# Fitting a nanobody to a helix and tail of TmoT

A helix that mixes charged, polar and small greasy side chains poses an awkward chemical problem: a binder has to cover the nonpolar patches without stranding polar groups away from water. The site on the response regulator TmoT from Gimesia presented such a helix, followed by a tail bearing phenylalanine and proline.

Target sequence: MNLTRENKVYIIDDDTDVAQSTVTLLETQGLKTALFNSAEAFLTETAPGISGCVVSDYELKGNWNGIDLLRKTQALGYRVPFIVASGSMNHSAQMTAKKSGAFAILEKPYPAQVLFETIHAALNHQDRHFPE

Starting nanobody: QLQLQESGPGLVKPSETLSLTCTVSGGSISTHAFFWSWIRQPPGKGLEWIGHIFGFFNDNYNPSLKNRVTISVDTSKNQFSLKLSSVTAADTAVYYCARLDVRDFKIDSRGQGTLVTVSS

Modelled complex:
């Protein structure tokens, strides 16, 4: 049974001004977005059956970082690809994110085009039809 | 002037591993804009996607082949490679390397192809 679902880019970023600028850029490219200022808000307001992808900062306020959120979404049965963005992850943390199943790691600062391309790759990473 | 060129043995014995390399010239392998892909065309049939790699560690494979396929990247040589294990005559095909645009999966560039025959 195939269900049509609306793909969204779920953005978790506690810097409201930067996050809103990111939302604006993505929406001008035709991508639908949802913004959360904490890992807890994301988990409270979504369910494992969502479709799309997640872009989460690694550096989040509170007790959870972006890798903790990734692990929690895995444990709760989320299937969406998870992108972690960071300016401060050391090599060990990057390896942990990869082993935890992160789709990609974006090192800040990154060009907007790199973000767009990574999101498209994540949205198209699942089963796809080979182009004729 | 980006070019992709397949190389590797054109004859492989059944049960052995088919191994091909794609050399990229006229540009570098990028990590973000393309799926670096292998496709094949068996005799008398259409193109079949084998698999791709994105970001040097996010591999995805045709489910019918996934237990036999490995794709890897060597950025220092500007190459990516295919290994297909336990081959049979059904794996005889023209093999192409390609890069597909991440936005729409259209072939952006493709090599000329290399025939690989599986035969005793």
């Amino acid at each position: 049974m195939n269900l049509t679902r609306e793909n969204k880019v779920y953005i978790i970023d506690d810097d409201t001004d930067v996050a809103q600028s990111t939302v604006t850029l993505l929406e001008t490219q035709g991508l639908k977005t949802a913004l959360f200022n904490s890992a807890e808000a994301f988990l409270t307001e979504t369910a494992p059956g969502i479709s799309g992808c997640v872009v989460s900062d690694y550096e989040l306020k509170g007790n959870w970082n972006g890798i903790d959120l990734l692990r929690k979404t895995q444990a709760l049965g989320y299937r969406v690809p998870f992108i972690v963005a960071s300016g401060s992850m050391n090599h060990s943390a990057q390896m942990t994110a990869k082993k935890s199943g992160a789709f990609a790691i974006l090192e800040k600062p990154y060009p907007a085009q790199v973000l767009f391309e990574t999101i498209h790759a994540a949205l198209n990473h699942q089963d796809r039809h080979f182009p004729e | 002037q980006l070019q992709l060129q397949e190389s590797g043995p054109g004859l492989v014995k059944p049960s052995e591993t088919l191994s091909l390399t794609c050399t990229v010239s006229g540009g570098s392998i990028s990590t973000h804009a393309f799926f670096w892909s292998w496709i094949r065309q068996p005799p008398g049939k259409g193109l079949e996607w084998i698999g791709h790699i994105f970001g040097f560690f996010n591999d995805n494979y045709n489910p019918s082949l996934k237990n036999r396929v490995t794709i890897s990247v060597d950025t220092s040589k500007n190459q990516f490679s295919l290994k297909l294990s336990s081959v049979t005559a059904a794996d005889t095909a023209v093999y192409y390397c390609a890069r597909l645009d991440v936005r729409d999966f259209k072939i952006d560039s493709r090599g000329q192809g290399t025939l690989v025959t599986v035969s005793s």

All structures and binding outcomes here were computed, not measured. Residues are numbered sequentially along each chain, without an antibody numbering scheme.

In the starting model, the nanobody's binding loops (CDR1, CDR2 and CDR3) met the helix, with Phe35, Phe54 and Val102 gathered around target Ala121, while framework residues lay against target Phe130 in the tail. Each trial made replacements in the reference, meaning the best design so far, and was compared with it.

## Trial 1

The combination of p.Phe57Tyr, p.Asp59Ser and p.Arg103Ala was predicted to bind worse. Binder Phe57 had rested against target Lys98 and Ala104, and binder Arg103 against target His120, while Asp59 had no regular partner. The variant could not be placed reliably. Shortening the arginine may have removed useful packing, but its effect was not isolated.

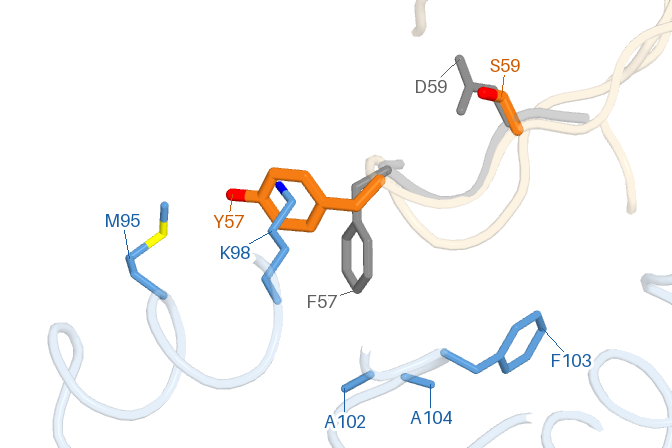
Replacements p.Phe57Tyr and p.Asp59Ser are overlaid on the reference pose near target Lys98, Phe103 and Ala104, with old side chains gray, new ones orange and target residues blue. Throughout, dashed lines are the polar contacts of just the one model drawn; only those that persist from model to model count as bonds in the text.

## Trial 2

Together, p.Asn60Leu, p.Val102Tyr and p.Phe105Asn gave a predicted loss. Binder Asn60 had touched target His125, Val102 had met target Glu117 and Ala121, and Phe105 had covered target Pro131. No dependable binding geometry emerged. Crowding the helix with tyrosine and taking a ring away from the proline were both plausible costs.

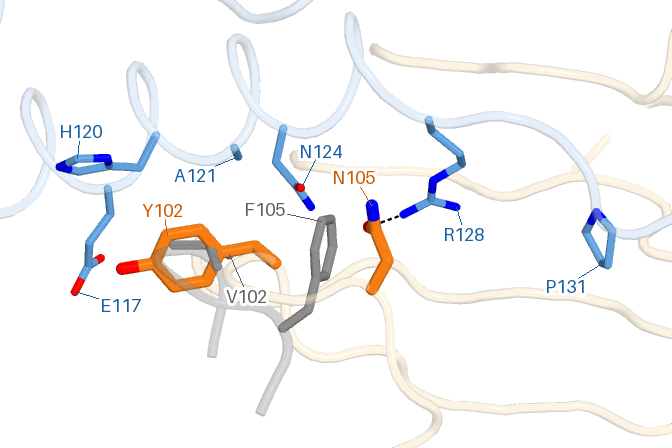
Replacements p.Val102Tyr and p.Phe105Asn appear with target Glu117, Ala121, Asn124 and Pro131.

## Trial 3

On its own, p.Phe54Ile in CDR2 was predicted to be damaging. The original ring had spanned target Phe103, Thr118 and Ala121, whereas the variant's placement was uncertain. Isoleucine is also hydrophobic, so the position probably needed the reach or flat face of an aromatic ring.

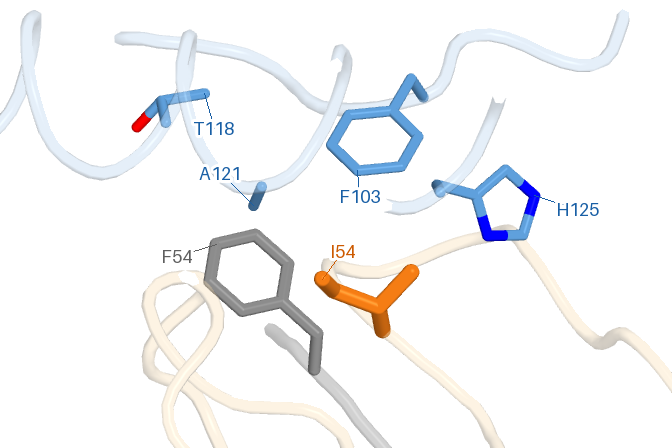
Replacement p.Phe54Ile is shown among target Phe103, Thr118, Ala121 and His125.

## Trial 4

A variant carrying p.Phe35Asp, p.Asn60Met and p.Phe105Leu was expected to be a weaker binder. The original residues had contacted target Ala121, His125 and Pro131, respectively, and the new contacts could not be assigned. Burying aspartate's charge beside an alanine methyl group would be costly, although any of the replacements could have contributed.

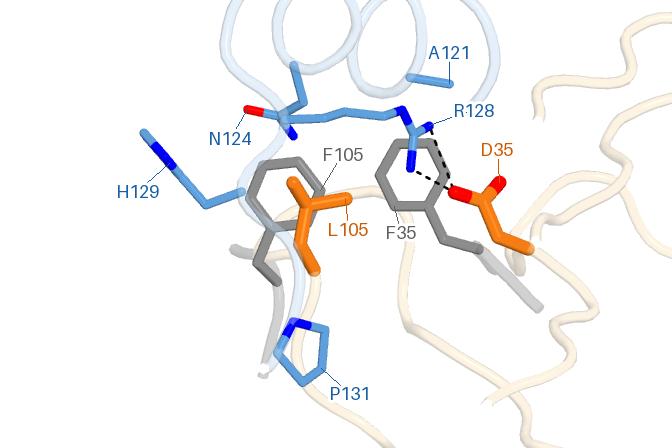
Replacements p.Phe105Leu and p.Phe35Asp are drawn with target Ala121, Asn124 and Pro131.

## Trial 5

Adding a hydroxyl to CDR3 through p.Phe105Tyr brought a predicted loss. The phenylalanine had leaned on target Pro131, but the tyrosine variant yielded no trustworthy complex. Either ring can ordinarily stack against proline, so the contacts did not explain this result.

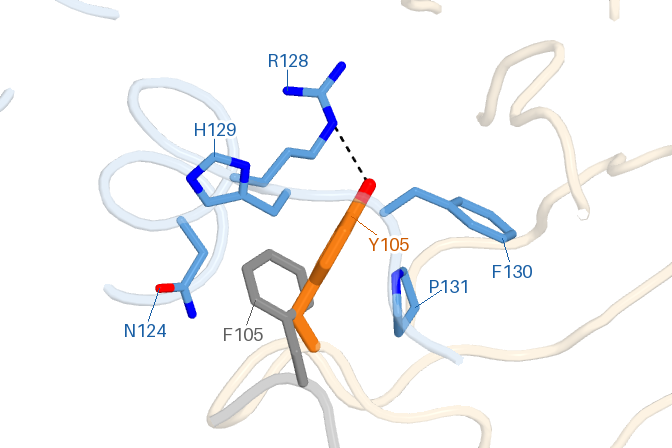
Replacement p.Phe105Tyr appears beside target His129, Phe130 and Pro131.

## Trial 6

The set p.His52Val, p.Asp59Asn and p.Lys106Leu was predicted to be damaging. None of the original residues had consistently touched TmoT, yet the variant lacked a well-defined binding position. An indirect effect on the shape of CDR2 or CDR3 was possible.

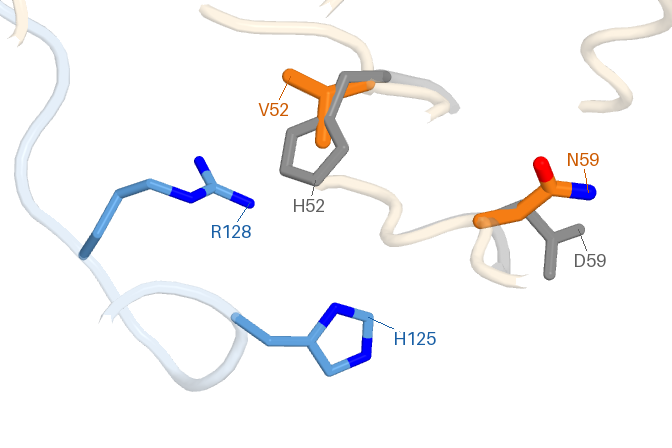
Replacements p.His52Val and p.Asp59Asn are superimposed on the reference pose near target His125 and Arg128.

## Trial 7

With p.Ala33His in CDR1, the nanobody was predicted to bind worse, and the starting design remained the reference. The alanine had only grazed target Glu117. Histidine can pair with a carboxylate, but no reliable arrangement emerged, perhaps because the larger side chain lacked room.

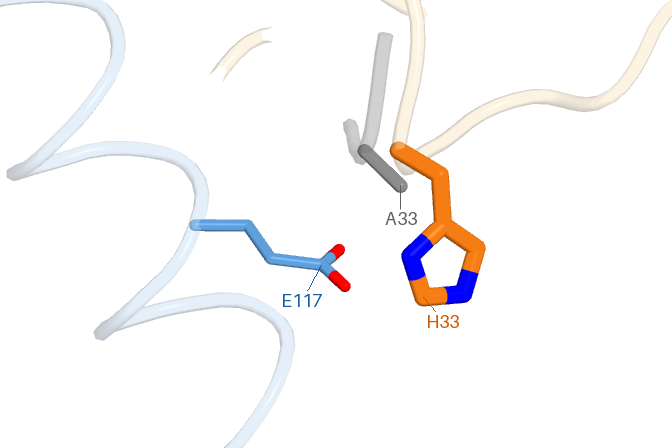
Replacement p.Ala33His is shown next to target Glu117.

## Trial 8

Combining p.Asp59Glu, p.Arg103Tyr and p.Phe105Tyr produced a predicted gain, and all were carried into the new reference. Where binder Arg103 had met only target His120, Tyr103 also lay against target Glu117 and hydrogen-bonded to Gln113. The ring at binder position 105 moved from target Pro131 to His129, and the previously unengaged position 59 now brushed target Lys98.

A broad ring with a polar tip seemed well suited to the partly polar helix, but Tyr103 could not be credited separately. Notably, p.Phe105Tyr had been unfavorable alone, so its companions either outweighed or altered its effect.

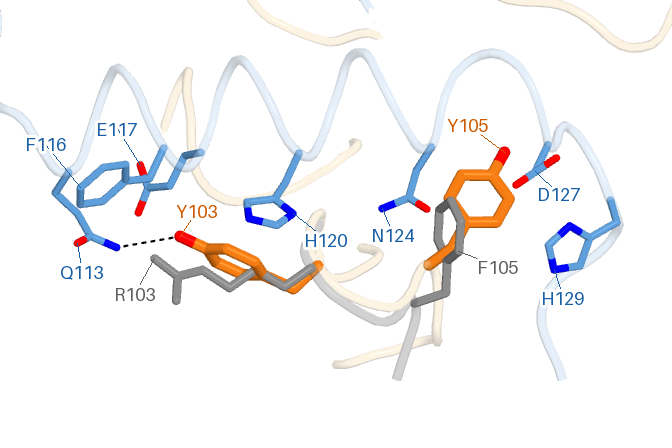
Replacements p.Arg103Tyr and p.Phe105Tyr are drawn with target Gln113, Glu117, His120 and His129.

## Trial 9

The replacement p.Val102Thr in CDR3 was predicted to be severely damaging. Valine had nestled against target Glu117 and Ala121 while its backbone hydrogen-bonded to Asn124, and the variant found no convincing fit. Threonine has almost the same shape but trades a methyl for a hydroxyl, suggesting that this spot needed a nonpolar surface.

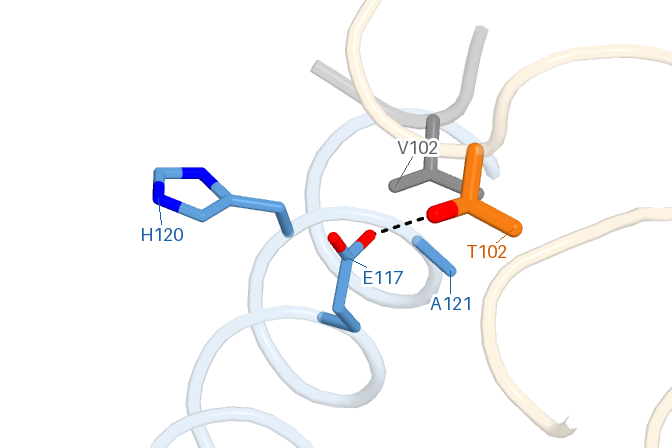
Replacement p.Val102Thr appears against target Glu117, His120 and Ala121.

## Trial 10

A large predicted loss followed p.Phe54Asn, p.Asn58Met and p.Tyr103Phe. Binder Phe54 had covered target Phe103, Thr118 and Ala121, while binder Asn58 and Tyr103 had hydrogen-bonded to the target's Phe103 backbone and Gln113, respectively. The variant could not be positioned with confidence. It gave up a ring and hydrogen-bonding groups at once, so the blame could not be divided.

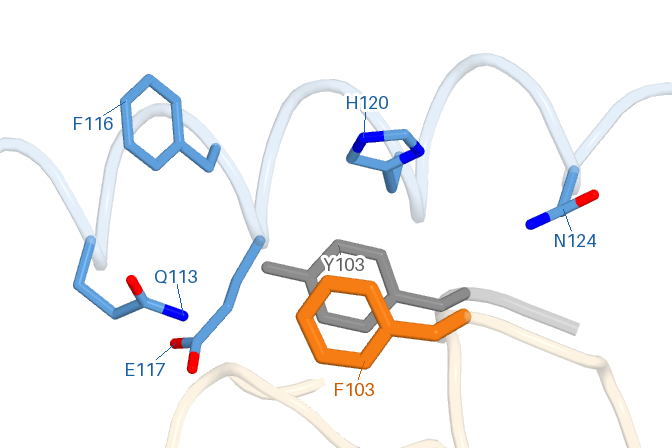
Binder replacement p.Tyr103Phe is overlaid on the reference pose near target Gln113, Glu117 and His120.

## Trial 11

With p.Phe54Tyr alone, the nanobody was expected to be a much stronger binder, and it became the reference. The ring stayed against target Phe103 and Ala121 but left Thr118. Nearby, target His125 lost contact with binder Asn60 and instead met binder Phe35 and His52, forming a hydrogen bond with the latter.

The new hydroxyl had no identified hydrogen bond to the target. Its benefit may therefore have come from resettling the surrounding interface while keeping the aromatic face that isoleucine and asparagine had lacked.

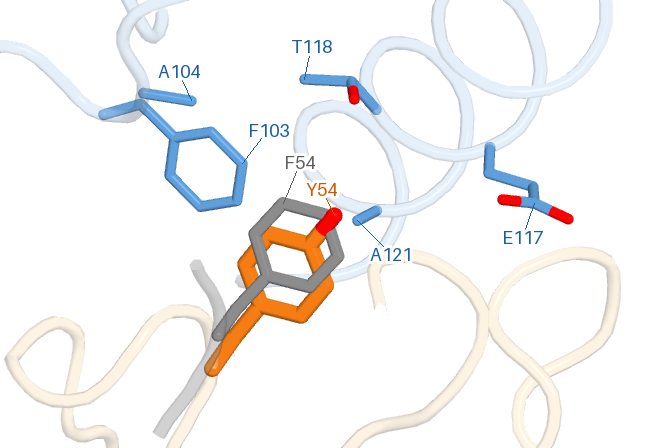
Replacement p.Phe54Tyr is shown with target Phe103, Thr118 and Ala121.

## Trial 12

Introducing p.Gly55Ile into CDR2 was predicted to be damaging. Neither residue steadily engaged TmoT, but contacts shifted elsewhere: binder Leu47, Trp49 and Tyr103 parted from target Phe130, Arg128 and Phe116, respectively, while binder Asn60 regained target His125. Glycine may have allowed a loop conformation that the branched isoleucine resisted.

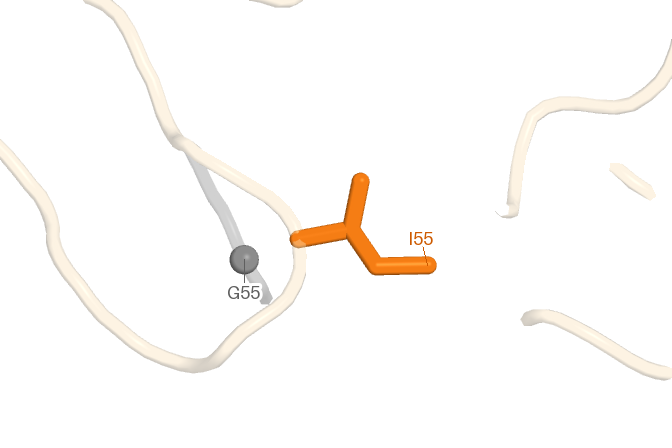
Replacement p.Gly55Ile is shown with no target residue close enough to draw.

## Trial 13

The p.Tyr103Asp variant was predicted to bind far worse. In the reference, binder Tyr103 by now lay across target Phe116, Glu117 and His120, with a backbone hydrogen bond to Asn124. The variant had no credible placement. Aspartate probably both stripped away packing surface and brought a repulsive charge near target Glu117.

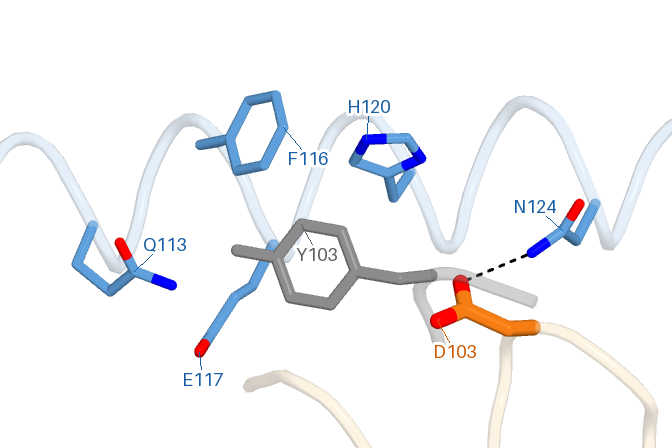
Replacement p.Tyr103Asp appears among target Phe116, Glu117, His120 and Asn124.

## Trial 14

Together, p.Thr31Ser, p.Leu100Ile and p.Asp104Ser were predicted to be advantageous, and the reference took on all of them. Binder position 31 still had no steady partner, Ile100 kept leucine's contact with target Pro131, and Ser104 gave up aspartate's glancing touch on target Asn124.

Elsewhere, binder Trp49 gained a hydrogen bond to the backbone of target Pro131, and binder His52 and Asn60 met target Phe130. Binder Phe35, Leu47 and Trp49 lost contact with target His125, Phe130 and Arg128, respectively. A better-seated tail was a plausible explanation, though no single replacement could be credited.

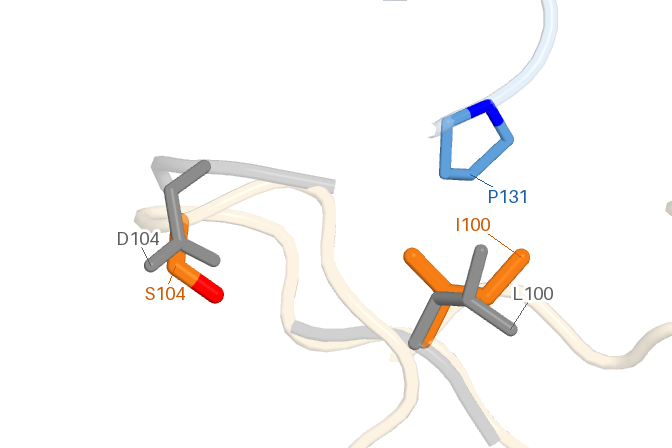
Replacements p.Leu100Ile and p.Asp104Ser are drawn with target Pro131.

## Trial 15

Making p.Asn58Phe in CDR2 led to a large predicted loss. The asparagine had touched target Phe103 and hydrogen-bonded to its backbone, whereas the variant's binding mode was unresolved. Phenylalanine is bulkier and has no side-chain hydrogen-bonding group, suggesting that a compact amide suited this stretch of backbone better.

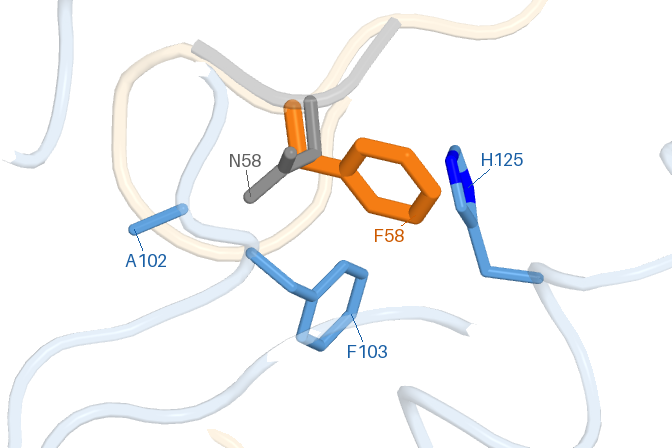
Replacement p.Asn58Phe is superimposed on the reference pose beside target Ala102, Phe103 and His125.

## Trial 16

The design with p.Phe35Ile, p.Glu59Leu and p.Ile100Leu was expected to be a much weaker binder. Binder Phe35 had covered target Ala121 and Asn124, Glu59 had skimmed target His125 and Arg128, and Ile100 had met target Pro131. The new contacts were uncertain. Because earlier references had accommodated Leu100, suspicion fell more on the lost ring or charge, though neither was tested alone.

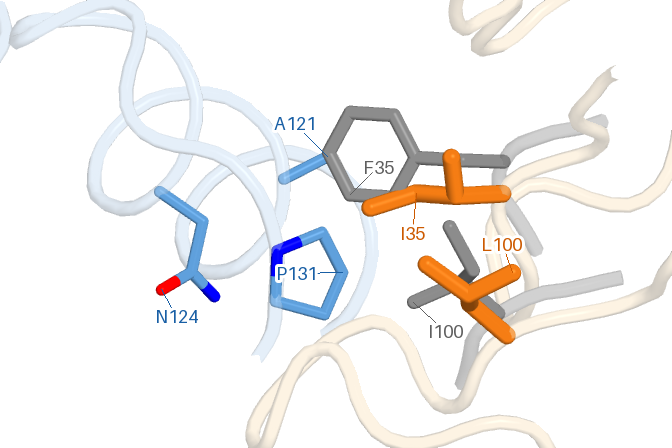
Replacements p.Phe35Ile and p.Ile100Leu are overlaid on the reference pose near target Ala121, Asn124 and Pro131.

## Trial 17

Applying p.His52Asn, p.Tyr61Arg and p.Tyr105Leu was predicted to be highly damaging. Binder His52 and, more faintly, Tyr61 had touched target Phe130. Binder Tyr105 had contacted target Asn124, His129, Phe130 and Pro131 and hydrogen-bonded to the His129 backbone. No reliable complex emerged, possibly because removing these rings together left the tail poorly supported.

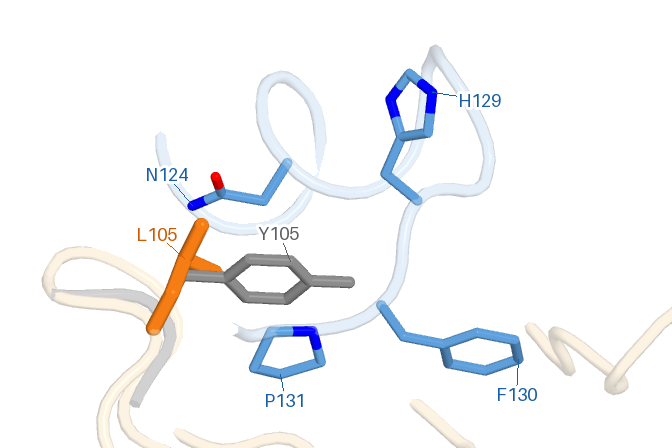
Replacement p.Tyr105Leu is laid onto the reference pose with target Asn124, His129, Phe130 and Pro131.

## The resulting design

The best design came from trial 14 and was predicted to bind far better than the starting nanobody, with a confidently modelled interface. It carried p.Thr31Ser, p.Phe54Tyr, p.Asp59Glu, p.Leu100Ile, p.Arg103Tyr, p.Asp104Ser and p.Phe105Tyr.

Final sequence: QLQLQESGPGLVKPSETLSLTCTVSGGSISSHAFFWSWIRQPPGKGLEWIGHIYGFFNENYNPSLKNRVTISVDTSKNQFSLKLSSVTAADTAVYYCARIDVYSYKIDSRGQGTLVTVSS

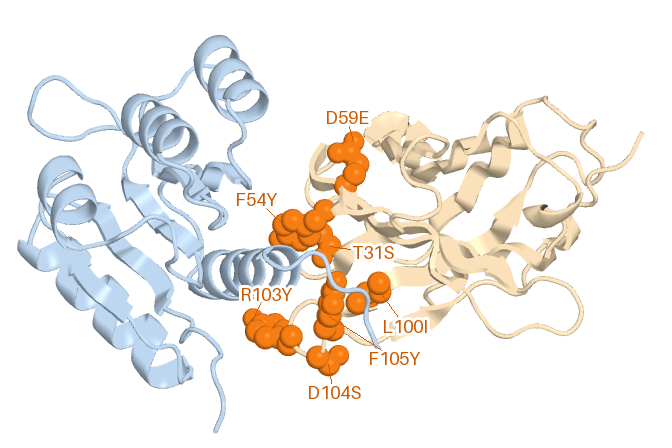
The whole final complex is shown with TmoT pale blue, the nanobody pale orange and side chains that differ from the start as orange spheres.

## What this target wants from a binder

Along the helix, the predictions favored aromatic rings around a small nonpolar side chain. Binder Phe35, Tyr54 and Val102 enclosed target Ala121, while binder Tyr103 covered target Phe116, Glu117 and His120. Single replacements gave the clearest evidence, supporting tyrosine at 54, valine over threonine at 102, and tyrosine over aspartate at 103. Beside the helix, they supported a compact hydrogen-bonding asparagine at binder position 58, facing the backbone of target Phe103, and glycine at 55.

At the tail, the favored design held target Phe130 and Pro131 with binder Trp49, His52, Ile100 and Tyr105, while Trp49, Asn60 and Tyr105 hydrogen-bonded to the target backbone. These preferences were less certain because they rested on modelled contacts and combined replacements, and Tyr105 had been favored only in company.

The predictions argued against losing the ring at binder position 54, adding polarity at 102, placing a negative charge at 103, or adding bulk at 33, 55 or 58. Overall, they favored rings laid across the helix and tail, with polar groups placed where the target's backbone could pair with them.